A phenylalanine sits on a helix of anti-sigma F factor from Fusobacteriaceae, with a methionine and two isoleucines nearby. Together they make a hydrophobic patch bordered by charged residues, and this is the site addressed by the 118-residue nanobody (VHH) followed here. Every structure is computed, and every verdict on binding comes from scoring a predicted interface, with nothing measured.

Target sequence: MRPNEVKITVSSSLENLSLIRAMVKTYLELHQVSQRDVFQLLSVVDELSTNVVEHGYEYRPGDIILEIQKSNDIIRLIVEDNGVGFDEEKLSKEEGGMGLFIARTIADDFKIEKKLNGTLFRVEKKVKEAE

Starting nanobody: ELQLVESGGGLVQAGGSLTVSCAASGFTLSEFILHWSRQAPGKERELVATISPEGRTDYADTVKGRFTISRDNAKNTLYLQMNSLKPEDTAMYYCARIDLGPKMTVYWGQGTQVTVSG

Backbone model:
Amino acid sequence: MRPNEVKITVSSSLENLSLIRAMVKTYLELHQVSQRDVFQLLSVVDELSTNVVEHGYEYRPGDIILEIQKSNDIIRLIVEDNGVGFDEEKLSKEEGGMGLFIARTIADDFKIEKKLNGTLFRVEKKVKEAE
Amino acid sequence: ELQLVESGGGLVQAGGSLTVSCAASGFTLSEFILHWSRQAPGKERELVATISPEGRTDYADTVKGRFTISRDNAKNTLYLQMNSLKPEDTAMYYCARIDLGPKMTVYWGQGTQVTVSG
């Protein structure tokens, strides 16, 4: 078990996205992350978790799994689903791809990994300490 | 009142260069994620370039290496420098502000037309 790692699993629904957001916000604030970085990382979380509900599961039942860990000045965020998989090329050409483009702009490293069933998003961002 | 006003569009020959500008009023543009998008006739609007408050930039693959997004915080103005223009770059170009929150929202300007001939 990693000492600074937190993992949350919720049922896929737009309603439960608020629980994910609240946990991430609390985690970042407890770890003294600057408010600007908090807002940016919450936007990434919102976009990725909404993508899971809308595109991963297409509003059907399933789990959203989120992990967050701070190591030194790096936040590592993982968002995972066991849904229908991700077509980055198709989504980037549609209105829904704007959010992922913005998430990639926020992140220092952003990767999408295909699973046999589902998708795993990896985000790393160097953050500043709160004043 | 929040406003985004694009300018600098026009007709340019293939291989040429053009800079489009977006003057912001009613807010400090360096506090937001900003982007340029474009829409060609009969096509969907596509995101072209983004810039974060920290100055991190990203580009669509179709423009990478040719376009540069930048901003002048003193003038509260966003820029898109477009080099090596191709007829395929012909589109209405829009600047936009991203409002972060539980659901991301986008505020668009009215656009400036860029036409690449030849």
């Amino acid at each position: 078990m990693r000492p600074n790692e937190v993992k949350i699993t919720v049922s896929s629904s737009l309603e439960n996205l608020s629980l994910i957001r609240a946990m991430v916000k609390t985690y970042l604030e407890l770890h003294q992350v600057s408010q600007r970085d908090v807002f940016q990382l919450l936007s990434v979380v919102d976009e990725l978790s909404t993508n899971v509900v809308e595109h991963g599961y297409e509003y059907r039942p399933g789990d959203i799994i989120l992990e967050i860990q701070k190591s030194n000045d790096i936040i590592r965020l993982i968002v995972e689903d066991n849904g229908v998989g991700f077509d980055e090329e198709k989504l980037s050409k549609e209105e829904g791809g704007m959010g992922l483009f913005i998430a990639r702009t926020i992140a220092d490293d952003f990767k999408i990994e295909k699973k046999l069933n589902g998708t795993l998003f990896r985000v790393e961002k160097k953050v500043k300490e709160a004043e | 009142e929040l406003q985004l006003v694009e300018s600098g569009g026009g007709l340019v020959q293939a291989g040429g260069s053009l800079t489009v500008s977006c003057a912001a009023s009613g807010f400090t543009l360096s506090e937001f994620i900003l982007h340029w998008s474009r829409q060609a006739p009969g096509k969907e609007r596509e995101l072209v370039a983004t810039i974060s408050p920290e100055g991190r930039t990203d580009y669509a693959d179709t423009v990478k290496g040719r376009f540069t997004i930048s901003r002048d915080n003193a003038k509260n103005t966003l820029y898109l420098q477009m080099n090596s223009l191709k007829p395929e770059d012909t589109a209405m170009y829009y600047c936009a502000r991203i409002d972060l929150g539980p659901k991301m929202t986008v505020y668009w300007g009215q656009g400036t037309q860029v036409t690449v001939s030849g």

Residues are numbered sequentially along each chain, not by an antibody scheme. At the start, the binder's I33, L47, T50, I98 and M104 cover the patch formed by target M98, F101, I102 and I106. At its border, CDR2 residues R56 and D58 form salt bridges with target D108 and R104, respectively. Each round makes one or two swaps in the working design, the best variant so far, and is ranked against it.

Round 1: what happens when S52->Y puts a large ring into CDR2?

Result: The variant underperforms in silico and is set aside. Binder S52 only grazes target T105, and with tyrosine there the model cannot place the nanobody with confidence. The spot may have too little room for a ring.

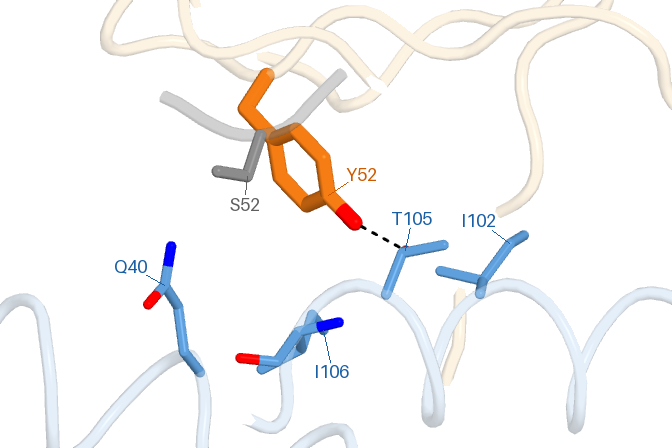
Binder swap S52->Y, with the old side chain gray, the new one orange, and target Q40, I102, T105 and I106 blue. The close-ups each come from a single predicted structure, whose polar contacts are dashed; the text follows the consensus of the predictions, so the two can differ.

Round 2: how does Y59->N, which trades a CDR2 ring for a small amide, fare?

Result: It scores about level with the working design, so Y59 stays. The tyrosine just brushes target F101, and the asparagine makes similarly faint contact with F101 and R104. Neither appears to add much direct packing.

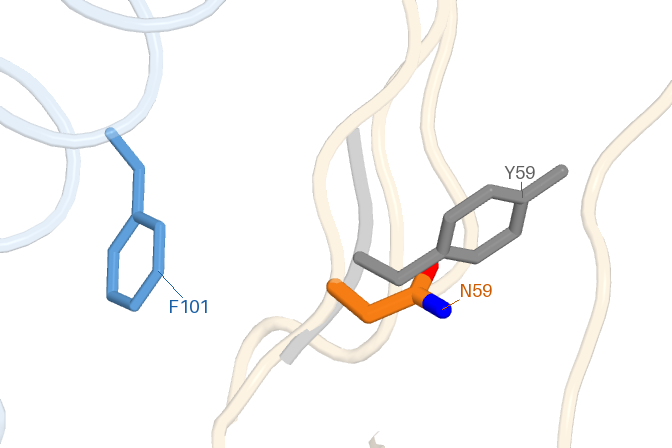
Binder swap Y59->N beside target F101.

Round 3: what does E54->Y, removing a negative charge from CDR2, do?

Result: By the model, this variant is less likely to bind, and E54 remains. The glutamate lies near target D37, a like charge, so removing it might seem helpful. Yet the tyrosine version has no reliable predicted pose, which suggests that the glutamate's charge or flexibility is worth more than that repulsion costs.

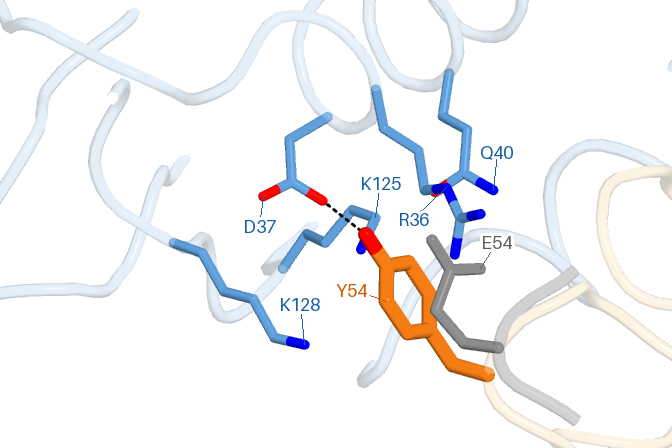
Binder swap E54->Y among target R36, D37, Q40, K125 and K128.

Round 4: what about two CDR2 swaps together, E54->H and Y59->V?

Result: The pair scores below the working design and is dropped. The acid near target D37 and the ring grazing target F101 are both gone, and the nanobody's placement becomes uncertain. Either swap, or both, could be responsible.

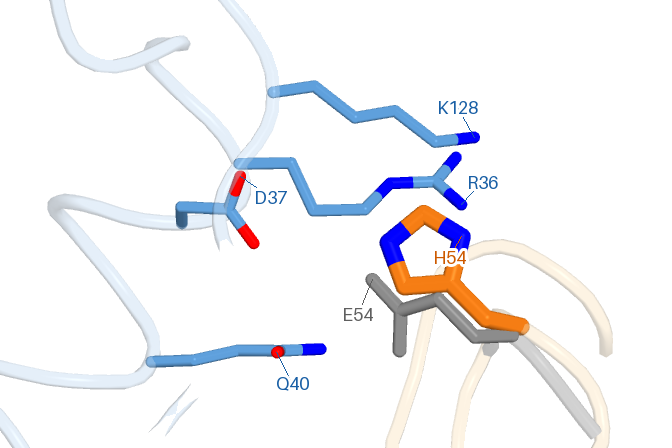
Binder swap E54->H, with the variant laid onto the earlier design's pose, near target R36, D37, Q40 and K128.

Round 5: how do two arginines, I33->R in CDR1 and D58->R in CDR2, change things?

Result: Binding becomes less likely, by the model, and neither is kept. Binder I33 rests against target I102 and I106, while D58 lies against target F101 and pairs with R104. The variant yields no trustworthy complex. One swap plausibly pushes a charge into the hydrophobic patch and the other sets two positive charges together, but their effects cannot be separated.

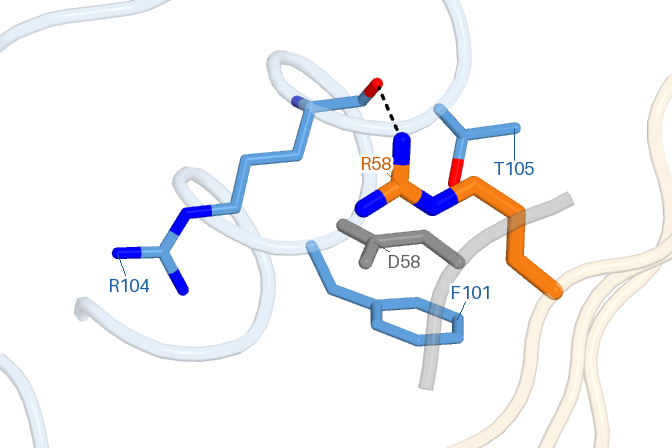
Binder swap D58->R with target F101, R104 and T105.

Round 6: what follows from Y59->F, which removes only a hydroxyl group?

Result: It underperforms in silico, leaving the starting sequence as the working design. The light touch of binder Y59 on target F101 gives way to an uncertain pose. Asparagine, a much bigger change, is tolerated here, and the contacts do not explain the difference.

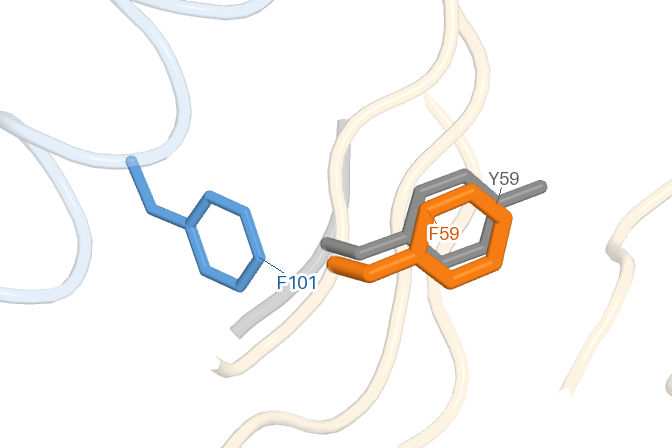
Binder swap Y59->F next to target F101.

Round 7: what comes of R56->K, exchanging one positive CDR2 residue for another?

Result: It scores far above the working design and takes its place. The arginine hydrogen-bonds to the backbone of target T105 and A107, and both leans on and forms a salt bridge with D108. The lysine instead bonds to the backbone of target R104 and rests against A107. Meanwhile, binder M104 in CDR3 gains contact with target M98.

The gain comes despite the loss of a salt bridge. Lysine's compact tip may fit this helix end more easily than arginine's broad, flat one, letting the nanobody settle onto the hydrophobic patch.

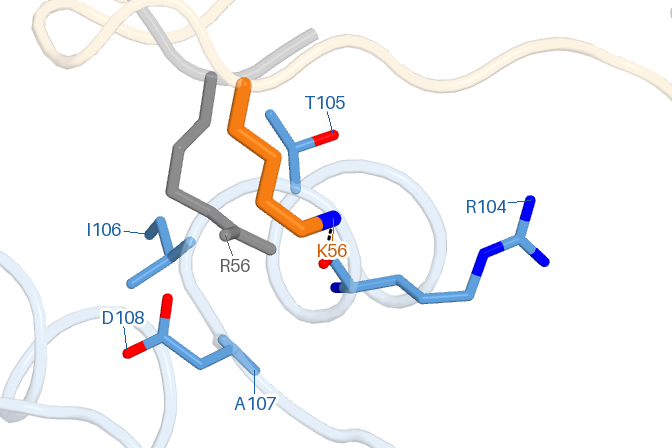
Binder swap R56->K with target R104, T105, I106, A107 and D108.

Round 8: where do D58->Y in CDR2 and P102->K in CDR3 leave the design?

Result: About where it was in silico, so neither is carried forward. Binder Y58 gives up the salt bridge to target R104 but hydrogen-bonds to it, and lies against F101, R104 and T105. Binder P102 sits against target R21, whereas K102 only skims R21 and D46.

Binder K56 also shifts its backbone bond from target R104 to I106, pairing with D108 and approaching the like charge of K125. Gains and losses may cancel, though this round cannot assign them to either swap.

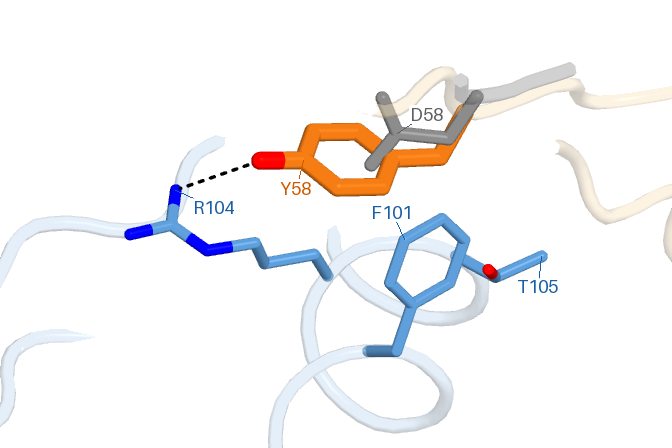
Binder swap D58->Y facing target F101, R104 and T105.

Round 9: how does D58->N in CDR2 perform alongside M104->I in CDR3?

Result: The pair outperforms the working design in silico, and both swaps join K56. Binder N58 loses the salt bridge to target R104, but keeps contact with F101, hydrogen-bonds to its backbone and reaches T105. Binder I104 stays on target I102 while trading M98 for target E47.

Binder K56 again moves its backbone bond from target R104 to I106 and pairs with D108, near K125. Neither swap can take the credit alone, but a negative charge at binder position 58 looks dispensable.

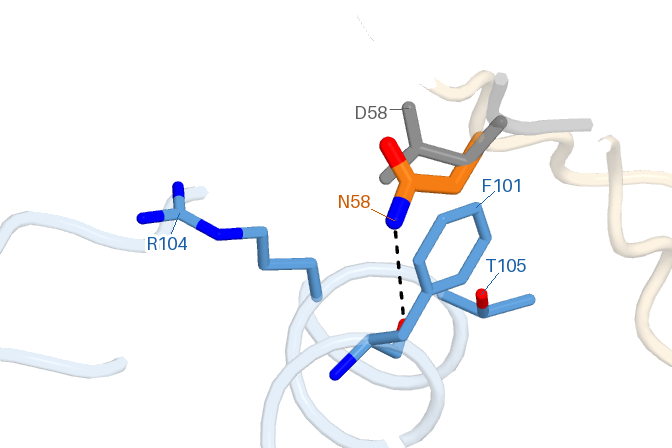
Binder swap D58->N with target F101, R104 and T105.

Round 10: what is the effect of the neighbouring CDR2 swaps I51->T and S52->Y?

Result: The variant is far less likely to bind, by the model, and is discarded. Binder I51 and S52 each touch target T105 only lightly, yet their replacement leaves no dependable pose. Crowding by tyrosine would agree with round 1, although losing the isoleucine could also unsettle the loop.

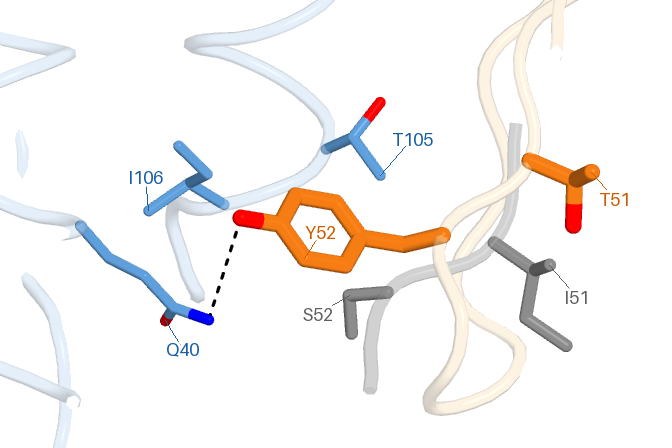
Binder swaps I51->T and S52->Y near target Q40, T105 and I106.

Round 11: what does N58->V, from a polar amide to a small hydrophobic branch, bring?

Result: The two designs score about the same, and N58 stays. Valine cannot make the side-chain hydrogen bond to the backbone of target F101, but it nestles against F101, R104 and T105.

Nearby, binder K56 exchanges its links to target I106 and D108 for backbone bonds to R104 and A107. Binder L100 reaches target I106, and E54 is no longer close to target D37. Added packing may make up for the polar contacts lost.

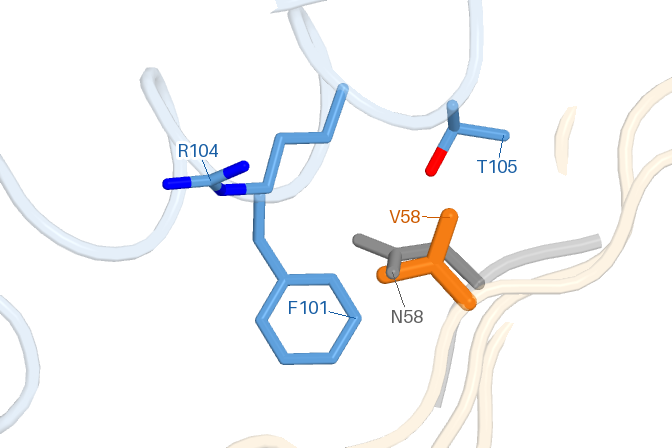
Binder swap N58->V beside target F101, R104 and T105.

Round 12: how do K103->T and I104->L, both in CDR3, compare?

Result: They roughly tie with the working design in silico and are not kept. Binder position 103 makes no lasting contact with the target as either residue. At 104, leucine meets the same target residues as isoleucine, E47 and I102, which fits a spot that accepts either shape.

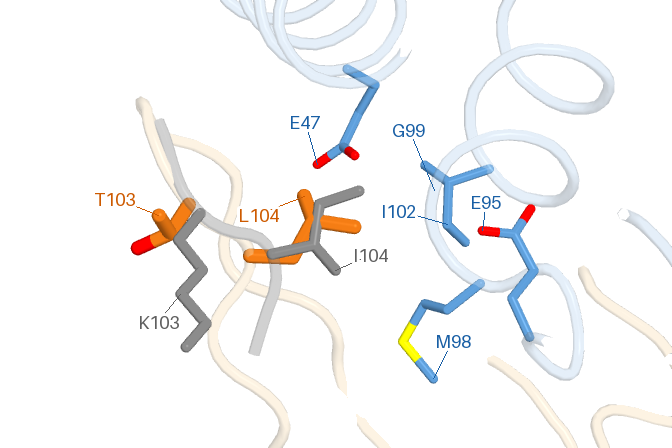
Binder swaps K103->T and I104->L with target E47, E95, M98, G99 and I102.

Round 13: what happens when E54->W and K56->H replace two CDR2 charges with rings?

Result: The variant scores far below the working design, which keeps both charges. By now binder E54 forms a salt bridge with target R36, though it is still near D37. Tryptophan gives that up to lie against target Q40 and I106. Histidine merely brushes target T105 and A107, without lysine's backbone bond to I106 or its salt bridge to D108.

The losses spread: binder N58 lets go of target T105 and the F101 backbone, and binder L100 leaves target S43. Ring packing seems a poor substitute for these polar links, though the blame cannot be divided between the swaps.

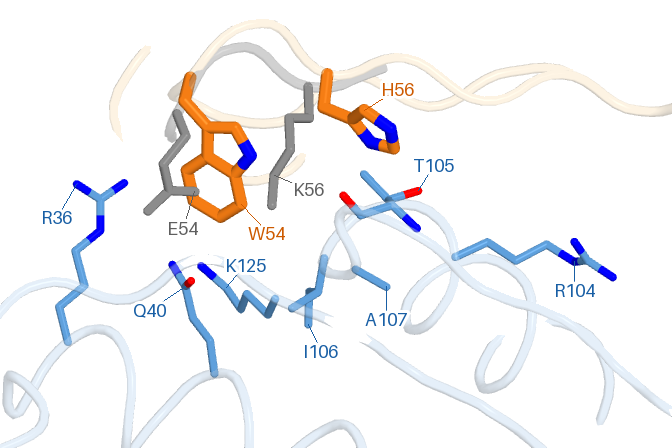
Binder swaps E54->W and K56->H among target R36, Q40, R104, T105, I106, A107 and K125.

Round 14: how does N58->Y fare on its own?

Result: By the model it is more likely to bind, and it becomes the working design. The asparagine's bond to the backbone of target F101 is lost, but the tyrosine spreads across F101, R104 and T105. Binder H35 in CDR1 also gains contact with target M98.

Valine reaches the same target residues without a gain, so the broad aromatic surface probably matters. Tyrosine also appears in the tie of round 8, but there it is compared with aspartate, in a binder carrying K102 and M104. A tied pair does not show that each swap is neutral.

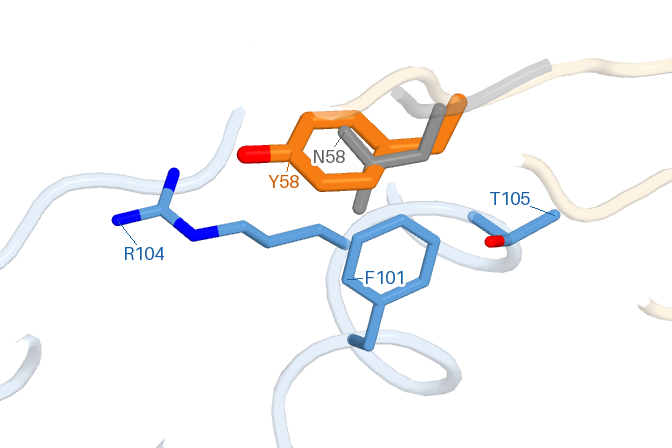
Binder swap N58->Y with target F101, R104 and T105.

Round 15: what does P102->E, adding a negative charge to CDR3, do?

Result: It underperforms in silico, so P102 stays. In the working design the proline only grazes target R21 and D46. Glutamate lies against R21 and forms a salt bridge with it, while binder I104 picks up contact with target E47. These added contacts do not explain the drop. Losing proline's rigidity, or bringing an acid near target D46, may cost more than the bridge returns.

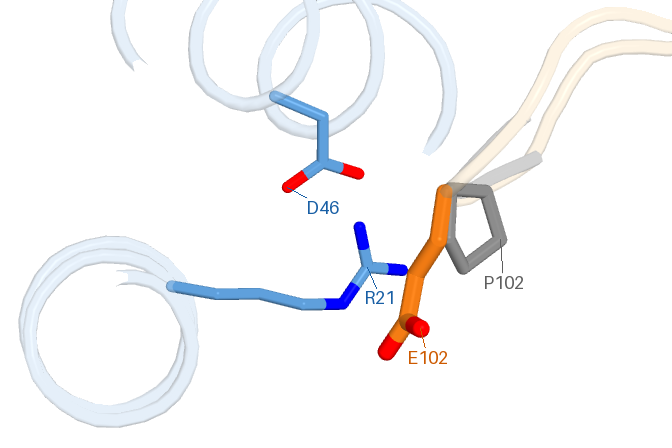
Binder swap P102->E near target R21 and D46.

The best design overall is the one from round 14. It differs from the start by R56->K, D58->Y and M104->I, scores far above it, and has a confidently predicted interface.

Final nanobody: ELQLVESGGGLVQAGGSLTVSCAASGFTLSEFILHWSRQAPGKERELVATISPEGKTYYADTVKGRFTISRDNAKNTLYLQMNSLKPEDTAMYYCARIDLGPKITVYWGQGTQVTVSG

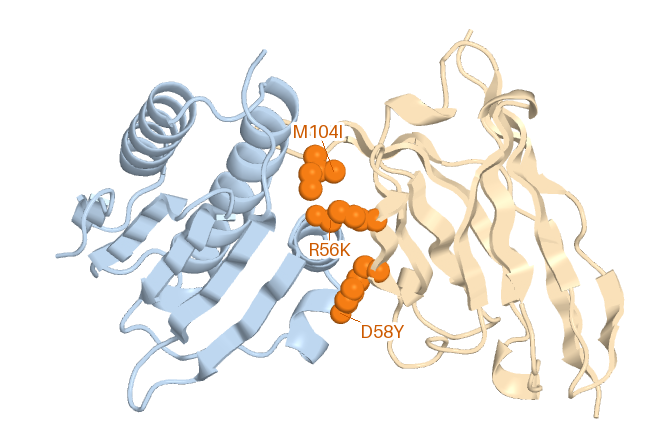
The whole final complex, with the target pale blue, the binder pale orange and the side chains that differ from the start as orange spheres.

For this target, the predictions favor broad hydrophobic cover of M98, F101, I102 and I106. The binder supplies it through I33 and H35 in CDR1, T50 in CDR2, I98 and I104 in CDR3, and framework L47 and W108, with leucine serving about equally at 104. They also favor tyrosine at binder position 58, spanning target F101, R104 and T105. Binder L100 extends the packing to target F39, Q40 and S43.

Around that core, the predictions favor lysine over arginine at binder position 56, where it reaches the target backbone and D108. They favor keeping glutamate at 54, which in the final complex engages target R36 and Q40, along with a small serine at 52 and proline at 102. The binder swaps to avoid, by the model, are rings at 52 or 54, phenylalanine at 59, glutamate at 102, and the pairs I33->R with D58->R and E54->W with K56->H.